Researcher: The target is an NTP pyrophosphohydrolase MazG-like domain-containing protein: MDIKNAQKIVDNWINEHGVRYFNELTNMAQLTEEVGEVARIIARRYGEQSEKESDKDKDLGEELADVLFVVLCLANQTGVDLQEAFDKRMDKKTKRDHDRHHNNQKLK

The starting binder is a nanobody: EVQLVESGGGLVQPGRSLTLSCAASGFTIDDYVMGWYRQAPGKQRELVAAITREVTLYADSVKGRFTISRDNAKNSIYLQMNSLRPEDTALYYCAAKNLLKAEEYWGQGTQVTVSS

Structure prediction before any mutation:
Amino acid sequence: MDIKNAQKIVDNWINEHGVRYFNELTNMAQLTEEVGEVARIIARRYGEQSEKESDKDKDLGEELADVLFVVLCLANQTGVDLQEAFDKRMDKKTKRDHDRHHNNQKLK
Amino acid sequence: EVQLVESGGGLVQPGRSLTLSCAASGFTIDDYVMGWYRQAPGKQRELVAAITREVTLYADSVKGRFTISRDNAKNSIYLQMNSLRPEDTALYYCAAKNLLKAEEYWGQGTQVTVSS
């Protein structure tokens, strides 16, 4: 499954089961909440020991999927083809790093 | 039972301030995007401000004048409205939204009228 197909799946879910796409600012606020949940899980698992027991049972995969769901919603409601955007960004990043290595005799 | 109850609306002169309150019951506000919306006569309802545990967001028309805040202990959100203008006249609604749960709850609204 590619990103374009994921956008379609999420759009179908919103239209069939969801209320509707909420305002872009509202959905941006939702995204920050989901990123906050990921951050709390990461800090507990890989940082200094936390004393918060309520965060121990949260599934990182589920929270990352929730982040992705909201990103796909934002792309859909703003008319962004996220597959195209992602491919262009990866090409630009690869070309920049290649040119740096090619033009730099000593990177270390 | 899920309820959102707004209060604090009224008639005020331009340049003055009001504070709106919204008390939530039947759920905790932590899991929701809480927000203030307004609807002027003949216009669509528009987002004024939204708040989560992580951020506050504002419509451009109210930035620098309005402040949204939350009090988890009282399970409530607030809207401090400063430098009020006649165009701020509207019915103000509190709402709780969760895109992932497909949930949307609204209060009945509180009227704010800004007139000399």

Numbering is sequential along each chain, with no antibody scheme. Where does the nanobody sit?

Modeller: Every structure and effect on binding here is a computed prediction, not a measurement. The site is mostly helical. The binder's CDR1, CDR2 and framework cover the target helix around T26 and A29, with CDR2 reaching the target's charged E33, E37 and R40. In CDR3, binder L99 and L100 lie against a hydrophobic patch that includes target F22, F69 and V70, while binder E104 forms a salt bridge with target R20. Each variant is compared with its parent, the best design so far.

Researcher: What happens with V33L and E103V?

Modeller: The variant ranks far lower. Binder V33 fits against target T26, A29 and Q30, while binder E103 only grazes the surface. Leucine may crowd the helix, but the variant cannot be placed reliably, so the cause is uncertain.

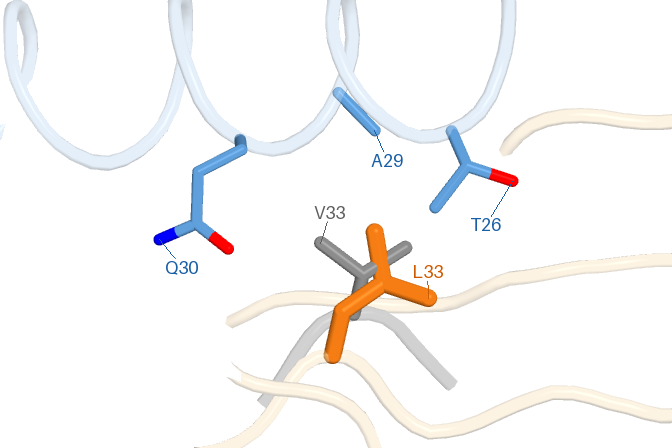
V33L beside target T26, A29 and Q30, with the old side chain gray, the new one orange and target residues blue. Here and below, any dashes link polar atoms that lie close in one sampled model; the text follows the consensus of the predictions, so the two can differ.

Researcher: And K97V with N98S?

Modeller: That pair is inferior by the score. In the parent's CDR3, K97 rests on target F22 and T26, near the similarly charged R20, and binder N98 makes little contact. With no dependable model of the new complex, neither edit can be blamed.

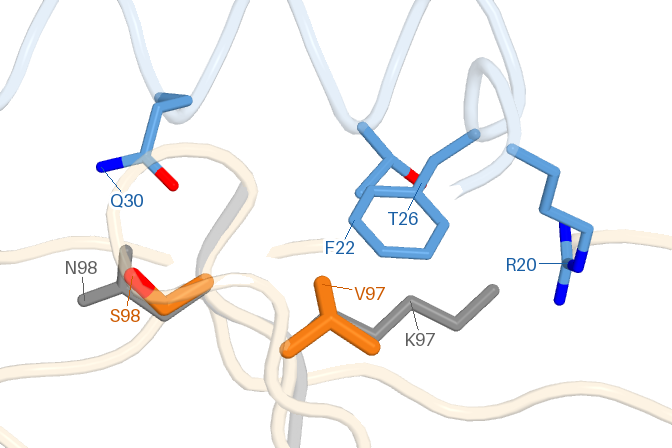
K97V and N98S with target R20, F22, T26 and Q30.

Researcher: How about L99Q and A102Y?

Modeller: The rank is about unchanged. Glutamine gives up leucine's contacts with target F69, V70 and C73, and hydrogen-bonds to target N27 and the F22 backbone. Tyrosine adds packing against target W13, I14 and H17, while binder Y37 loses its hydrogen bond to target T26. Gains and losses may cancel.

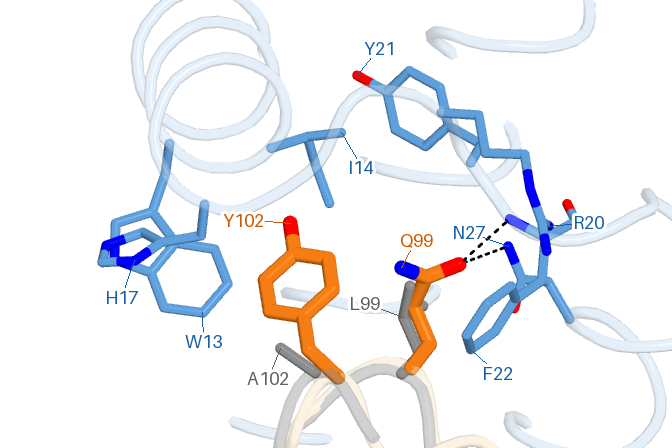
L99Q and A102Y among target W13, I14, H17, F22 and N27.

Researcher: What about K97F with L99I?

Modeller: It comes out level with the parent, which stays. Phenylalanine keeps lysine's contacts with target F22 and T26 without the charge. Isoleucine retains target F22 and F69, trading V70 and C73 for I14, with no net benefit for the pair.

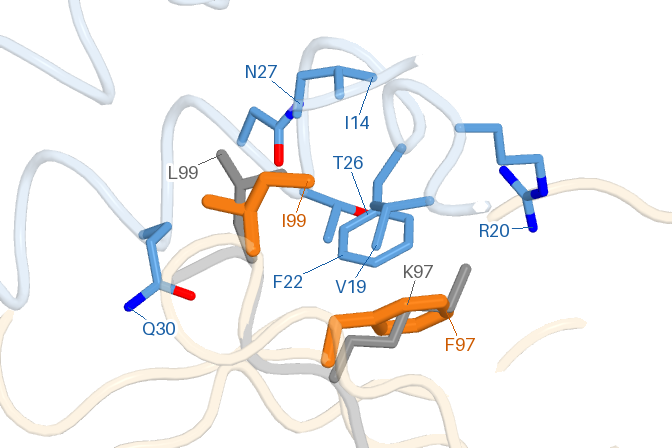
K97F and L99I near target I14, R20, F22 and T26.

Researcher: And R53H with L99I?

Modeller: This variant ranks higher and becomes the parent. In CDR2, arginine forms salt bridges with target E33 and E37 but lies near target R40. Histidine instead hydrogen-bonds to E33 and rests against it, perhaps with less repulsion. Binder I99 meets target I14, F22 and Q30. Neither edit is isolated, so the credit goes to the pair.

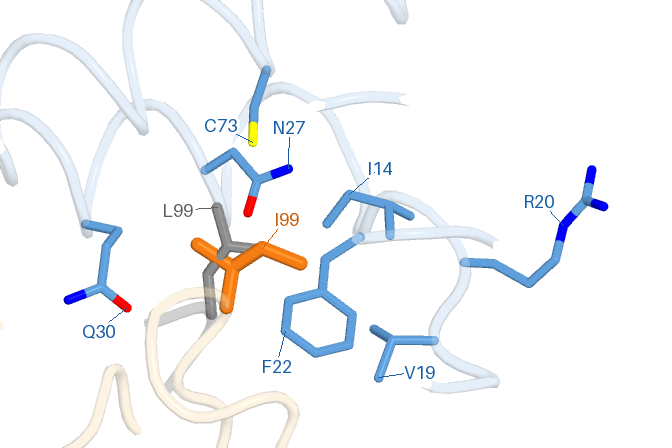
L99I surrounded by target I14, F22, Q30 and C73.

Researcher: What do N98R and I99L do?

Modeller: They rank lower. Binder position 98 only skims the target with either side chain. Leucine regains target F69, V70 and C73 but leaves I14, and binder L100 loses target V70. Isoleucine may fit better alongside L100, though the arginine could also carry a cost.

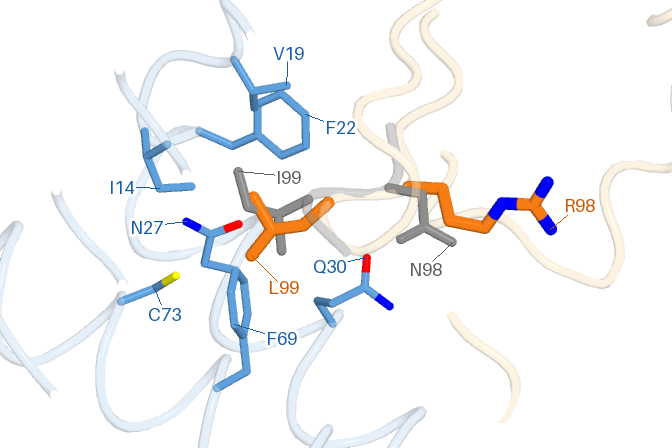
N98R and I99L with target I14, F22, Q30, F69 and C73.

Researcher: How do T52S and E54V fare?

Modeller: The variant is superior by the score, and both edits carry forward. Serine preserves threonine's hydrogen bond to target T32. Valine stays against T32 but gives up glutamate's salt bridge with target R40, while binder L57 gains target M28. That bridge appears dispensable, and the smaller side chains may help CDR2 settle onto the helix.

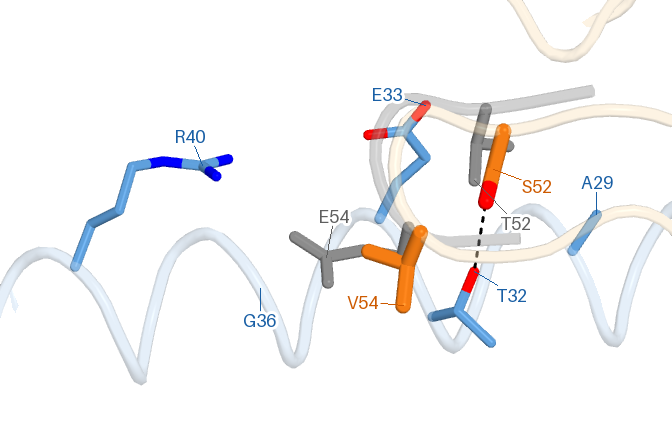
T52S and E54V along target A29, T32, E33, G36 and R40.

Researcher: What does K97L do alone?

Modeller: It roughly ties with the parent and is not kept. Leucine holds the contacts with target F22 and T26 and removes the positive charge near target R20, and binder L100 picks up target Q30. Removing that charge is apparently not enough.

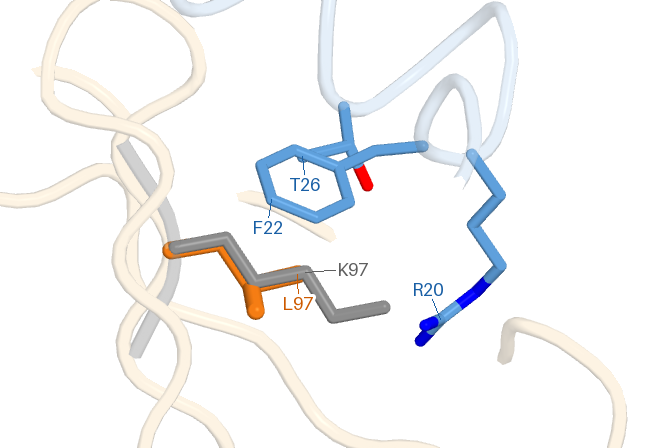
K97L next to target R20, F22 and T26.

Researcher: And L57F with I99N?

Modeller: It is far inferior by the score. In the parent, binder L57 lies on target L25, M28 and A29, and binder I99 on target I14, F22 and F69. A bulky ring might crowd the first patch and an amide might suit the second poorly, but the variant's placement is too uncertain to tell.

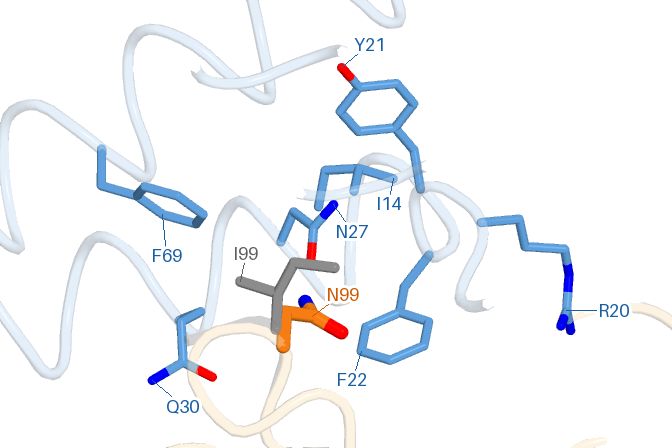
I99N, laid onto the parent's pose, with target I14, F22, N27 and F69.

Researcher: What comes of I99V and A102Y?

Modeller: They rank far lower. The shorter valine loses target I14 and F69, and binder L100 loses target V70. Tyrosine reaches further than alanine, touching target H17 and F22 and hydrogen-bonding to the backbone of G18 and R20. Those additions seemingly cannot replace the hydrophobic packing, although the tyrosine may itself be unhelpful.

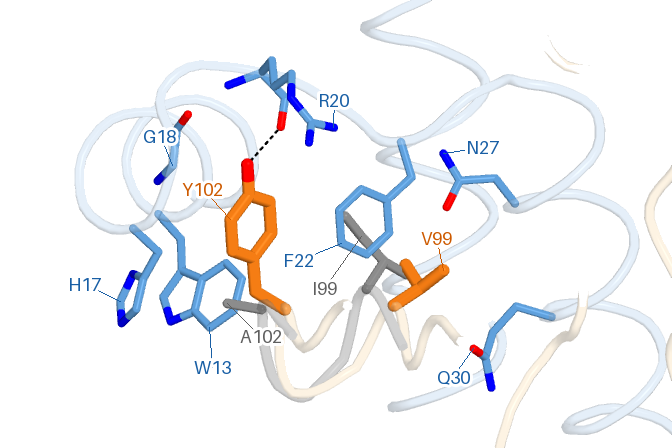
I99V and A102Y among target W13, H17, G18, R20 and F22.

Researcher: And I99V paired with E103F?

Modeller: This ranks lower than the parent. Valine keeps target F22 and F69 but lacks isoleucine's contact with I14. Phenylalanine, like the glutamate it replaces, only brushes target F22, so it probably offers little in return.

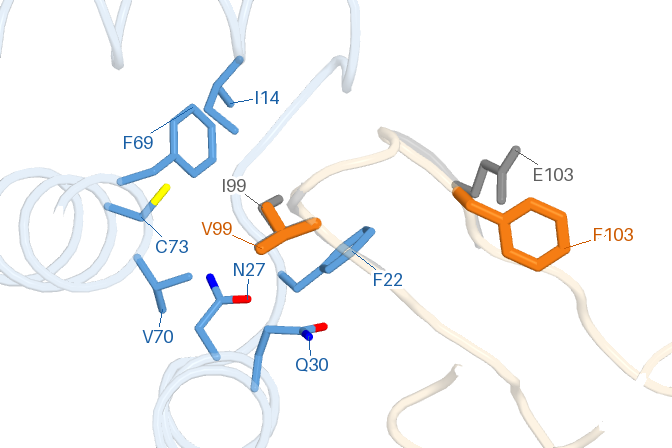
I99V and E103F with target I14, F22 and F69.

Researcher: What about S52N and I99T?

Modeller: By the score, the pair is inferior. Asparagine keeps the hydrogen bond to target T32 and adds one to the A29 backbone, but binder H53 loses its backbone hydrogen bond to target E33. Threonine exchanges target I14 and F69 for hydrogen bonds to N27 and Q30, and binder L100 loses target V70. The new polar contacts do not seem to repay the losses.

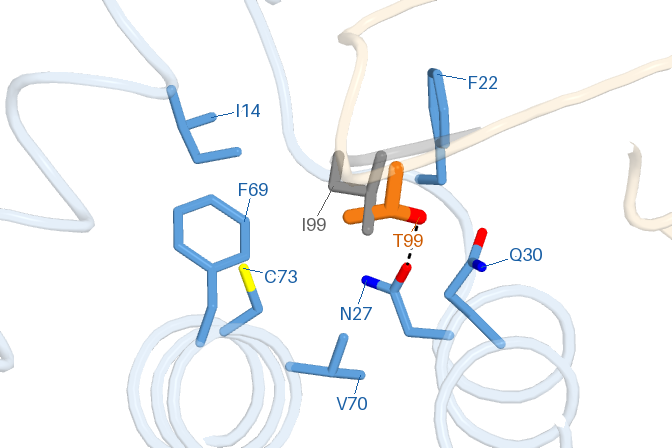
I99T amid target I14, F22, N27, Q30 and F69.

Researcher: How does K97Q fare?

Modeller: It ranks higher and is the new parent. Glutamine still lies against target F22 and T26, without lysine's charge beside target R20. Leucine does the same for no gain, so a neutral but polar side chain may suit this partly polar spot. The contacts alone do not explain the difference.

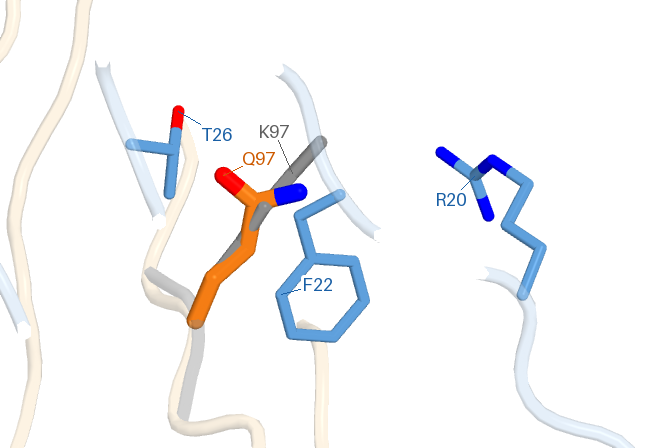
K97Q beside target R20, F22 and T26.

Researcher: And D30N?

Modeller: The rank holds steady, and the parent stays. This CDR1 position hardly reaches target E33 as either aspartate or asparagine, which may be why its charge matters little.

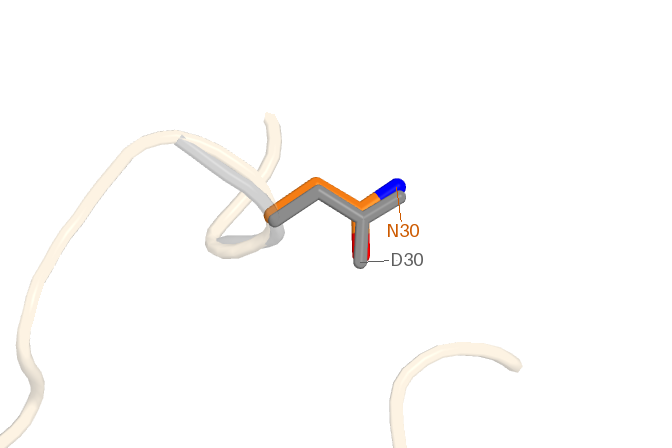
D30N, with no target residue close enough to be drawn.

Researcher: What happens with A50I and Q97R?

Modeller: The variant ranks far lower. Isoleucine presses on target L25 and T26, which alanine scarcely reaches. Arginine hydrogen-bonds to target T26 but restores positive charge near target R20. Binder L47, S52 and L57 lose contact with target N23, E33 and M28, respectively. Crowding, repulsion or both could be responsible.

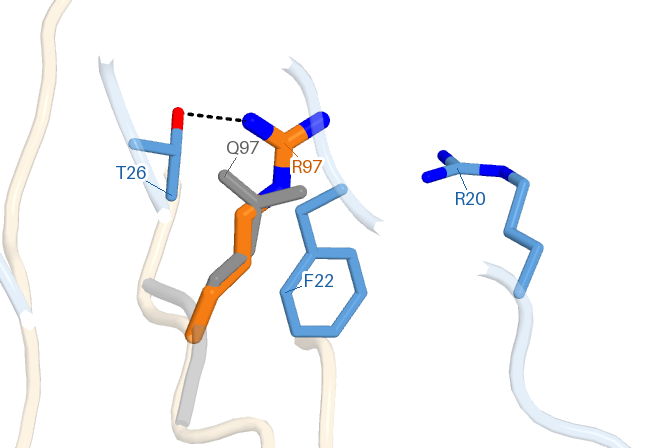
Q97R with target R20, F22 and T26.

Researcher: How about S52N with L100I?

Modeller: That ranks lower. Asparagine again bonds to the backbone of target A29, and binder H53 again loses its backbone hydrogen bond to target E33. Isoleucine keeps leucine's partners and adds target Q30. The recurring loss casts suspicion on S52N, though no variant isolates it.

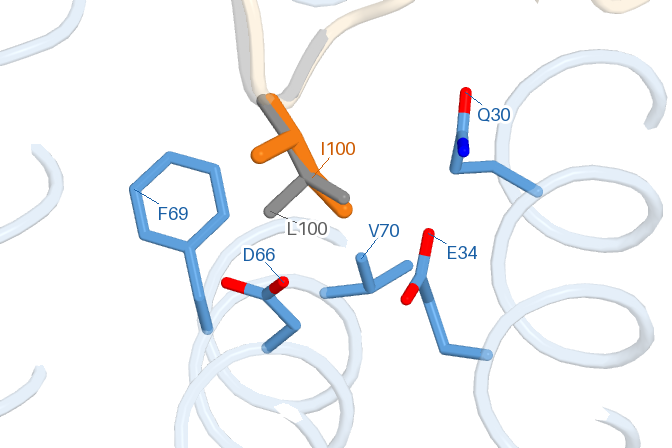
L100I against target Q30, E34, D66, F69 and V70.

Researcher: And S52T with L100E?

Modeller: The result is inferior by the score. Glutamate touches the same residues as leucine but puts a negative charge beside target E34 and D66, which probably repel it. Threonine also lacks serine's hydrogen bond to target T32 here, despite making it in the starting design, so either edit may contribute.

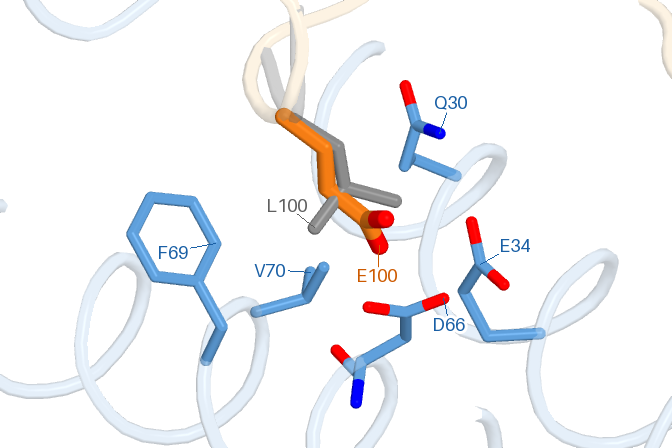
L100E near target Q30, E34, D66, F69 and V70.

Researcher: Which design is best overall?

Modeller: The one carrying T52S, R53H, E54V, K97Q and L99I. It ranks far higher than the start, and its interface is predicted with confidence: EVQLVESGGGLVQPGRSLTLSCAASGFTIDDYVMGWYRQAPGKQRELVAAISHVVTLYADSVKGRFTISRDNAKNSIYLQMNSLRPEDTALYYCAAQNILKAEEYWGQGTQVTVSS

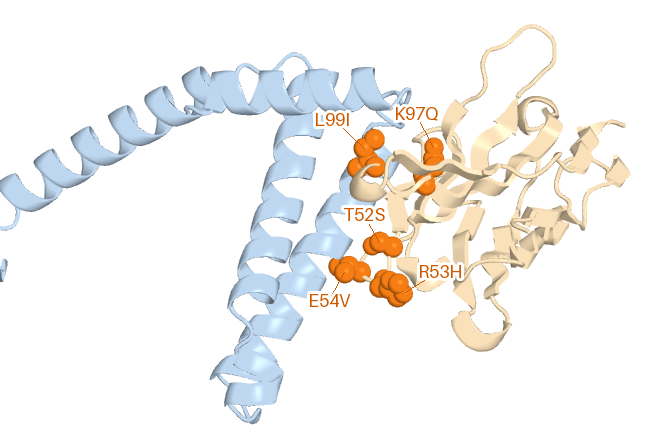
The final complex, with the target pale blue, the binder pale orange and side chains that differ from the start as orange spheres.

Researcher: What does this target want from a binder?

Modeller: The predictions favor hydrophobic CDR3 anchors: isoleucine at 99 against target I14, F22 and F69, and leucine at 100 against target F69 and V70. At binder position 97 they favor neutral, polar glutamine, while binder E104 pairs with target R20.

Along the helix, they favor a compact CDR2, with S52 and H53 hydrogen-bonding to target T32 and E33, and binder V54, V55 and L57 supplying packing. Binder V33, Y37 and L47 complete that face.

They disfavor positive charge at binder position 97, an acid at 100, shorter side chains at 99, asparagine at 52 and added bulk at 33, 50 or 57. Most of those cautions come from paired edits, so they are less certain than the preference for glutamine at 97.